# Side-chain changes in a minibinder against a Mor family transcription activator

The target was a Mor transcription activator family protein from Enterobacteriaceae.

Target sequence: MSKELKQVRELLPDIITELVDLIGWHNTVKMIERLGGCSFLVSKIDNRSDSKRASLLRKILPDNDVRIIQKQYGGETIYIPRCHSALRQLRNLSFMADYNRLIKSGQSQRFILMELCPKYGISDRWAQRIITESCDYHKQLPLL

Starting binder sequence: SALDEFKGSKNPAGQRAWALRMQMLRSLIALNDPGISREDRRRAQRSLNGAFARYQETLEEIARQQ

Structure prediction before any mutation:
């Protein structure tokens, strides 16, 4: 496994890896998109009530996957993270896309950083680190 | 934050940029799945690479629109 792929894997929160194991990556991504940043009380499997929370999950996931989540987490509150580490990697890729565009247009690195550091909310040192870790003469994916 | 840039944009290029950011995020999460098959890993890698390339092109388009 490449060094970059191991680094990306280490950035994912435990709850996300648990969800992937239970319901697969496609459904886990749906949950992050809809519930990211939310704490969610998972209703128990109970024929007597169809709680609003179970109804919300069924809008996102197939019934079978909702039942799997209820079996594992019923009665618990789970937090669905916004995946800050993966989102940080997304920010870095977006920054590099802007950086590569501006370099291609002939702008100097110093001038580019004056524009992009405020845009992305990062320091010069952090931006230089992103460039060093990602940058070569070829846009190399996976740089992750 | 810059990661939320283009969310809810009414500009078609902005809407595309938001969708491409979400595609990159989905690909990053998939690539971190230890149970991913070799085929699905290659698919996620191609999706990430393609989304990144199209995102760069979309940013150039937005820049030309000012």
């Amino acid at each position: 496994m490449s060094k970059e792929l191991k680094q990306v894997r280490e950035l994912l929160p435990d709850i996300i890896t648990e969800l992937v194991d239970l319901i697969g990556w496609h459904n886990t991504v749906k949950m992050i998109e809809r519930l990211g940043g939310c704490s969610f009380l998972v209703s128990k499997i109970d024929n007597r009530s169809d709680s609003k929370r179970a109804s919300l999950l069924r809008k996102i996931l197939p019934d079978n996957d909702v039942r799997i989540i209820q079996k594992q987490y019923g009665g618990e509150t789970i937090y669905i993270p916004r995946c800050h580490s993966a989102l940080r990697q997304l920010r870095n890729l977006s920054f590099m896309a802007d950086y590569n565009r501006l370099i291609k247009s002939g702008q100097s690195q110093r001038f580019i950083l004056m524009e992009l550091c405020p845009k992305y909310g990062i320091s010069d040192r952090w931006a230089q680190r992103i460039i060093t870790e990602s940058c070569d003469y070829h846009k190399q994916l996976p740089l992750l | 934050s810059a990661l939320d840039e283009f969310k809810g944009s009414k500009n078609p290029a902005g809407q595309r940029a938001w969708a491409l950011r979400m595609q990159m995020l989905r690909s990053l999460i998939a690539l971190n799945d230890p149970g991913i098959s070799r085929e699905d890993r290659r698919r996620a890698q191609r999706s990430l690479n393609g989304a990144f390339a199209r995102y760069q092109e979309t940013l150039e388009e937005i820049a030309r629109q000012q």

All structures were computed rather than measured, and every effect on binding was inferred from those models.

1. The change Arg26Phe, in the binder's second helix, was predicted to be strongly advantageous relative to the starting design. The arginine had made no consistent contact with the target, whereas the phenylalanine lay against target Leu5, Leu12, Trp25 and Val29. An aromatic ring probably suited this hydrophobic patch much better than a charged side chain. The binder also shifted: its Lys7 met target His26 and its Met22 met target Leu5, while its Tyr55 left target Ser94 and its Glu5 approached the like-charged target Asp98. This design became the reference, the best so far and the basis for further changes.

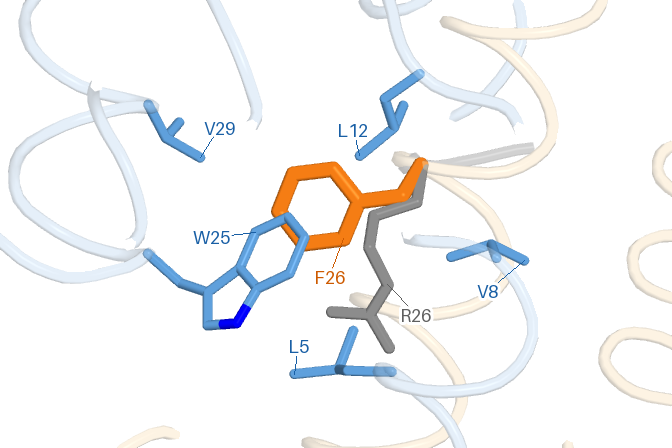
Arg26Phe near target Leu5, Leu12, Trp25 and Val29, with the old binder laid onto the new pose and the old side chain in gray, the new one in orange and target residues in blue. The close-ups each come from a single predicted structure, whose polar contacts are dashed; the text counts only contacts that most of the models share.

2. In the first helix, Leu3Phe was predicted to be tolerated, without benefit. Both side chains rested on target Leu90, so the larger ring found no additional partner, although binder Trp18 gained a contact with target His26. The reference kept its leucine.

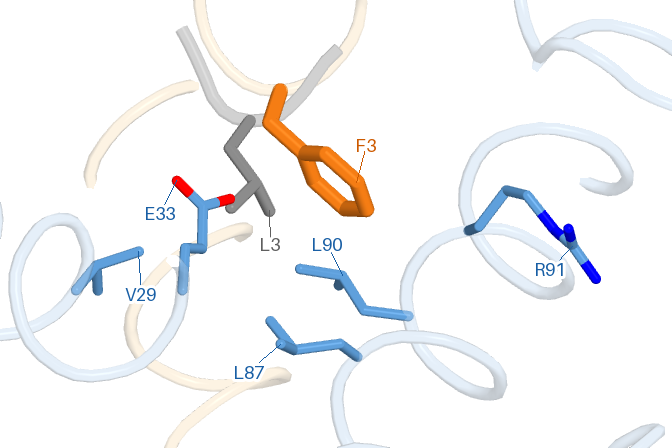
Leu3Phe with target Leu87, Leu90 and Arg91.

3. Glu60Tyr, in the third helix, was computed to be neutral. The glutamate's salt bridge to target Lys104 gave way to tyrosine packing against target Arg101 and Lys104. Nearby, binder Gln56 gained a hydrogen bond to the backbone of target Ala97, and binder Leu59 lost touch with target Asp98. The gains and losses apparently balanced, and Glu60 was retained.

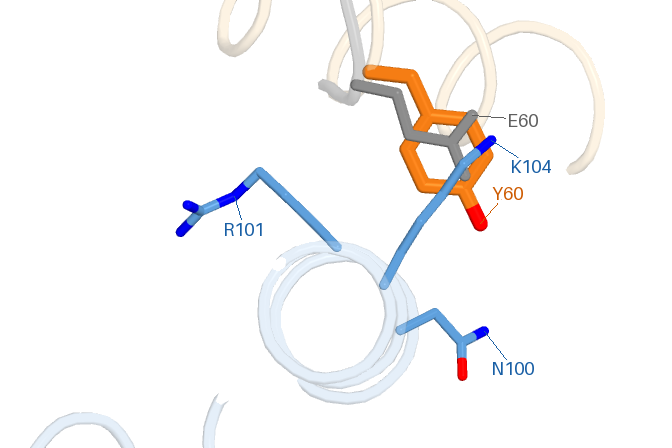
Glu60Tyr beside target Asn100, Arg101 and Lys104.

4. The third-helix change Gln45Asp made no appreciable predicted difference. The glutamine had only grazed target Gln140 and Leu141, and the shorter, acidic aspartate made no persistent contact. There was probably little to lose at this position, and the reference stood.

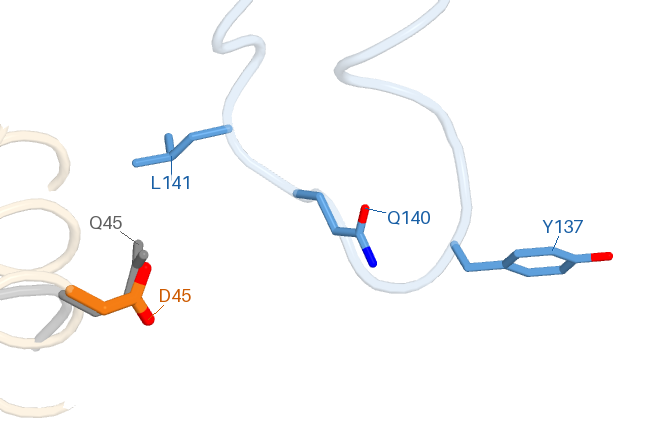
Gln45Asp near target Tyr137, Gln140 and Leu141.

5. Leu3Tyr was predicted to be tolerated. The tyrosine preserved the leucine's contact with target Leu90, and also packed against target Leu87 and hydrogen-bonded to its backbone. The contacts did not explain why these additions brought no advantage. The change was not carried forward.

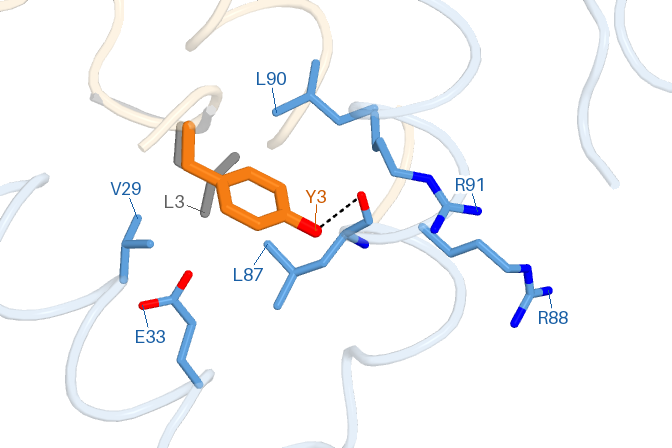
Leu3Tyr among target Leu87, Arg88, Leu90 and Arg91.

6. Phe52Ile, in the third helix, was computed to be neither favorable nor unfavorable. The ring had spanned target Leu93 and Ala97, but the smaller isoleucine reached only Leu93. Binder Met24 and Leu28 came into contact with that same target leucine as binder Leu48 left it, so repacking may have compensated for the lost bulk. Phe52 remained in the reference.

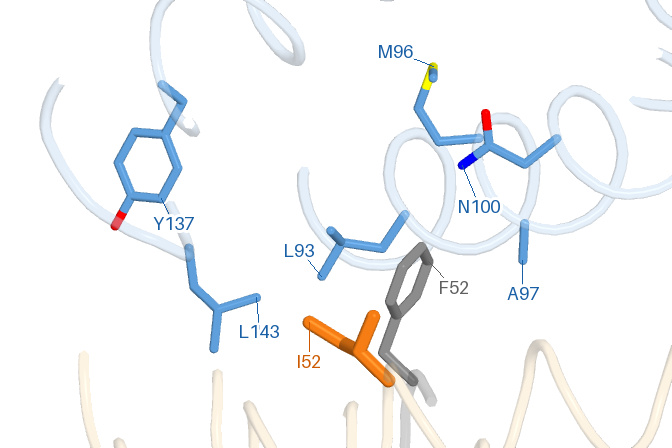
Phe52Ile with target Leu93, Met96 and Ala97.

7. For Asn49Tyr, also in the third helix, the predicted effect was negligible. The asparagine had no lasting partner in the reference, while the tyrosine reached target Leu141. That leucine lay in a loop near the end of the target chain, where extra packing may have been worth little. The change was set aside.

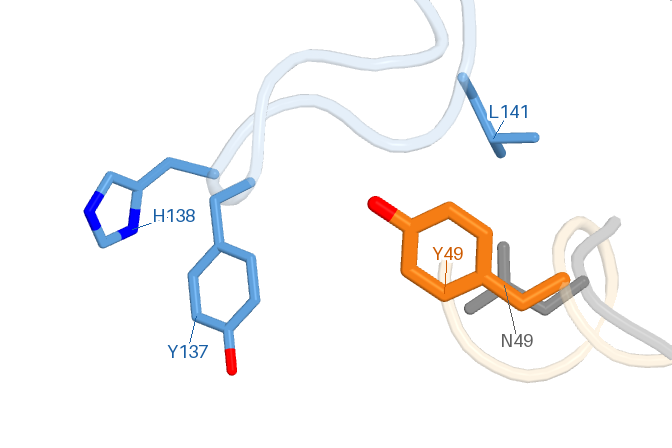
Asn49Tyr near target Tyr137, His138 and Leu141.

8. Ser27Asn, in the second helix, was predicted to be tolerated but left the reference in place. The longer asparagine packed against target Val8, which the serine had only brushed. Meanwhile, binder Gln23 replaced binder Met22 against target Leu5. A polar amide probably gained little from lying against a valine.

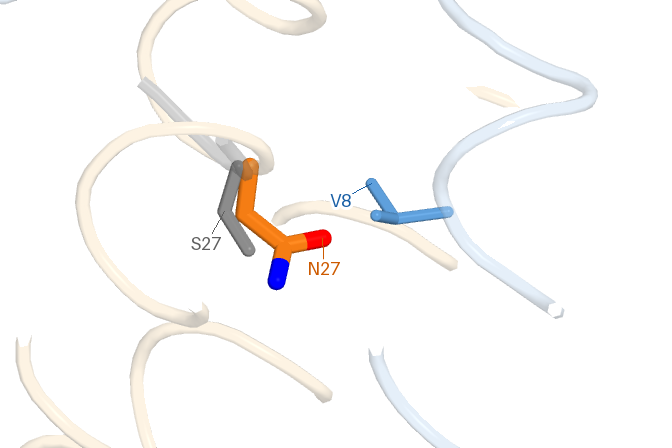
Ser27Asn beside target Val8.

9. Asn49Ser was computed to be neutral and was not adopted. The serine made only glancing contact with target Leu141, where the asparagine had made no steady contact. Together with the tyrosine result, this suggested that side-chain size mattered little at binder position 49.

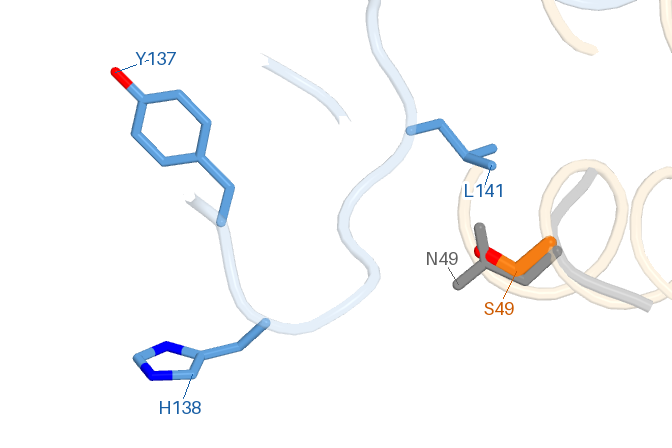
Asn49Ser with target Tyr137, His138 and Leu141.

10. Leu25Ile, in the second helix, was computed to be favorable. The isoleucine kept the leucine's contacts with target Ala86, Leu87 and Leu90 but gave up target Val29. Elsewhere, binder Phe26 gained target Val20 and Thr28, and binder Trp18 met target His26. Since the two isomers differ in branching rather than size, the benefit may have come from a shape that let the neighboring ring settle more closely. This design became the reference.

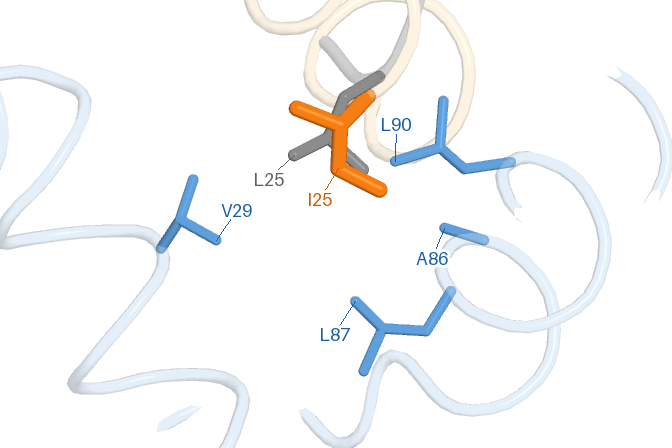
Leu25Ile against target Val29, Ala86, Leu87 and Leu90.

11. One helical turn further along, Leu28Arg was predicted to be damaging. The leucine had packed against target Ala86, Gln89 and Leu90, and the arginine retained only Ala86 and Leu90. Binder Ile25 lost target Ala86 and Leu87, and binder Leu3 lost target Leu90. A long, charged side chain probably unsettled this largely nonpolar cluster. New contacts from binder Ile25 to target Val29 and from binder Asn32 to the backbone of target Arg82 did not make up for it, and Leu28 was kept.

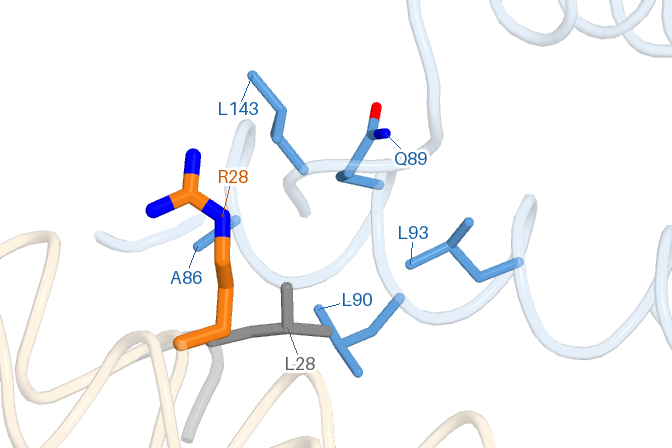
Leu28Arg with target Ala86, Gln89, Leu90 and Leu93.

12. Trp18Asp, in the second helix, was predicted to be advantageous. The tryptophan had simply rested on target His26, whereas the aspartate both packed against and hydrogen-bonded to target Trp25 and His26. A compact hydrogen-bond acceptor seemed to suit this site better than a bulky ring. Binder Asp4 also formed a salt bridge with target Lys30, although binder Lys7 approached the same positive charge. The losses included a hydrogen bond from binder Arg21 to target Ser94 and the contact of binder Phe26 with target Ile16. This design became the new reference.

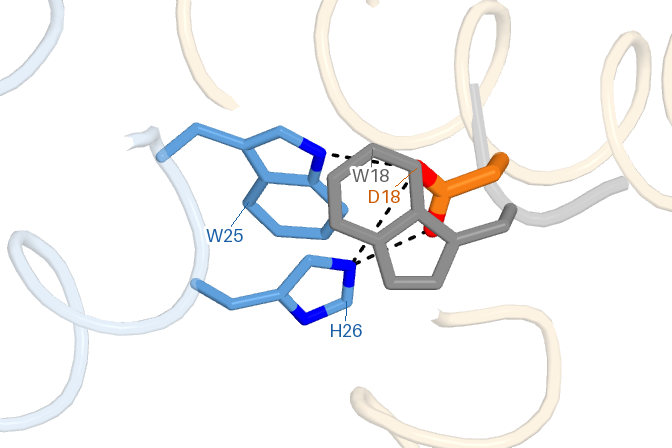
Trp18Asp beside target Trp25 and His26.

13. Asp40Glu, in the third helix, had essentially no computed effect. Both acids lay against target Leu11, so lengthening the side chain preserved the charge and brought no new partner. The reference was unchanged.

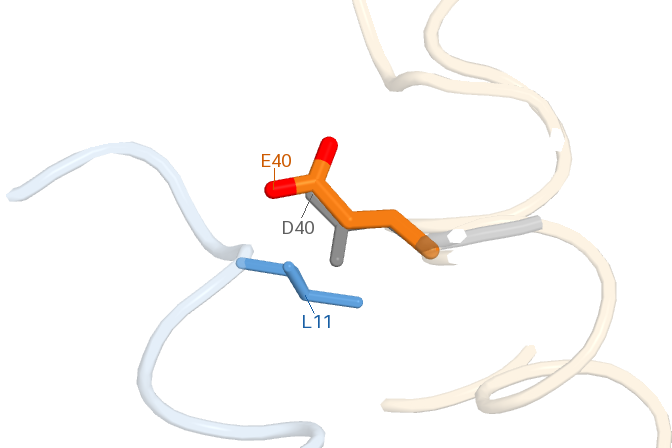
Asp40Glu next to target Leu11.

14. Phe26Asp was computed to be strongly unfavorable. In the reference, the ring packed against target Leu5, Arg9, Leu12 and Val20, but the aspartate merely skimmed target Pro13 and Thr17. Binder Asp4 also lost its hydrogen bond to target His26 and its salt bridge to target Lys30, contacting target Trp25 instead. A small, charged group presumably left the hydrophobic patch uncovered. Residues of either charge had thus fared far worse here than phenylalanine, which was retained.

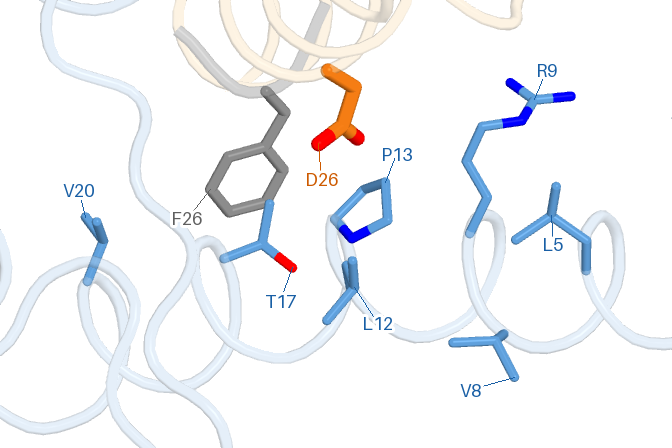
Phe26Asp among target Leu5, Arg9, Leu12, Pro13, Thr17 and Val20.

15. In the third helix, Leu48Val was predicted to be tolerated. The leucine had bridged target Leu93 and Leu141, while the shorter valine scarcely reached Leu93. Binder Met24 picked up that target leucine, possibly offsetting the loss, and binder Leu3 met target His26 as binder Asp4 lost its hydrogen bond there. The reference kept Leu48.

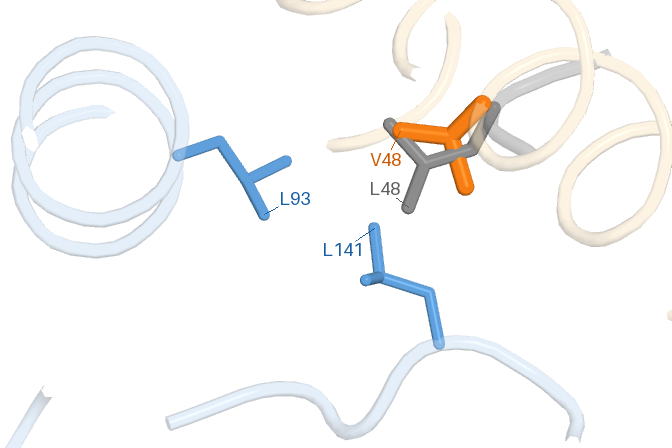
Leu48Val with target Leu93 and Leu141.

16. Ser27Gly was computed to be neutral and was not retained. Serine and glycine alike made only marginal contact with target Val8. Binder Leu28 gained target Leu93, while the salt bridge from binder Asp4 to target Lys30 and the hydrogen bond from binder Gln23 to target Glu4 disappeared. As with asparagine, the side chain at this position seemed to matter little.

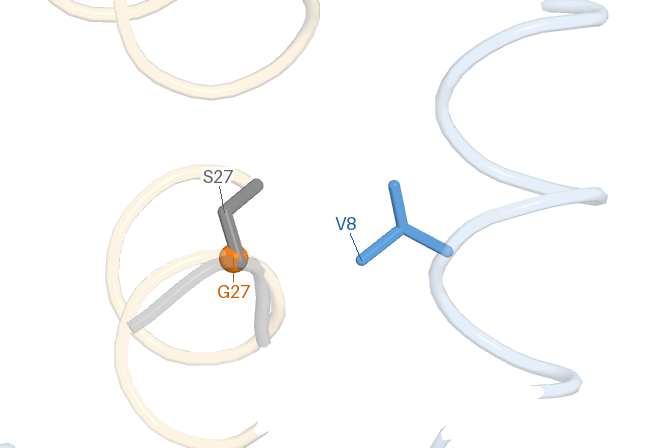
Ser27Gly beside target Val8.

The best design overall was design 12, which combined Arg26Phe, Leu25Ile and Trp18Asp. Its interface was modelled with confidence, and it was predicted to be far more favorable than the starting binder.

Final binder sequence: SALDEFKGSKNPAGQRADALRMQMIFSLIALNDPGISREDRRRAQRSLNGAFARYQETLEEIARQQ

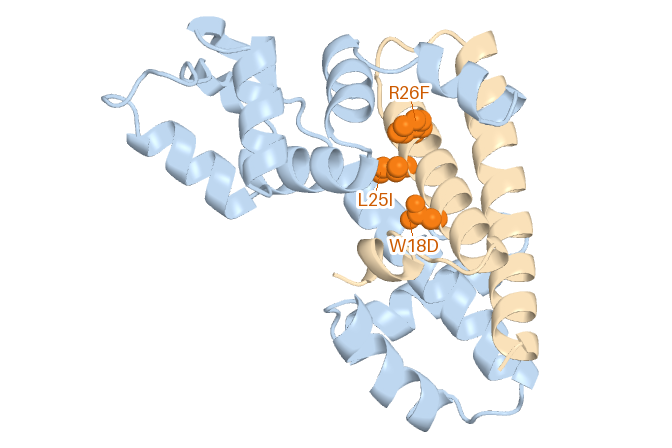
The whole final complex, with the target in pale blue, the binder in pale orange and the side chains that differ from the start as orange spheres.

The predictions favored an interface anchored by the binder's second helix. Position 26 called for a large hydrophobic side chain, here phenylalanine, against target Leu5, Leu12 and Val20. Isoleucine at 25 and leucine at 28 suited the surface around target Ala86, Leu87 and Leu90, and aspartate at 18 supplied hydrogen bonds to target Trp25 and His26. The changes tried at binder positions 3, 27, 40, 45, 48, 49, 52 and 60 were predicted to matter little, even when they added contacts. What the models most clearly disfavored was charge at the nonpolar sites: arginine or aspartate at binder position 26, and arginine at 28.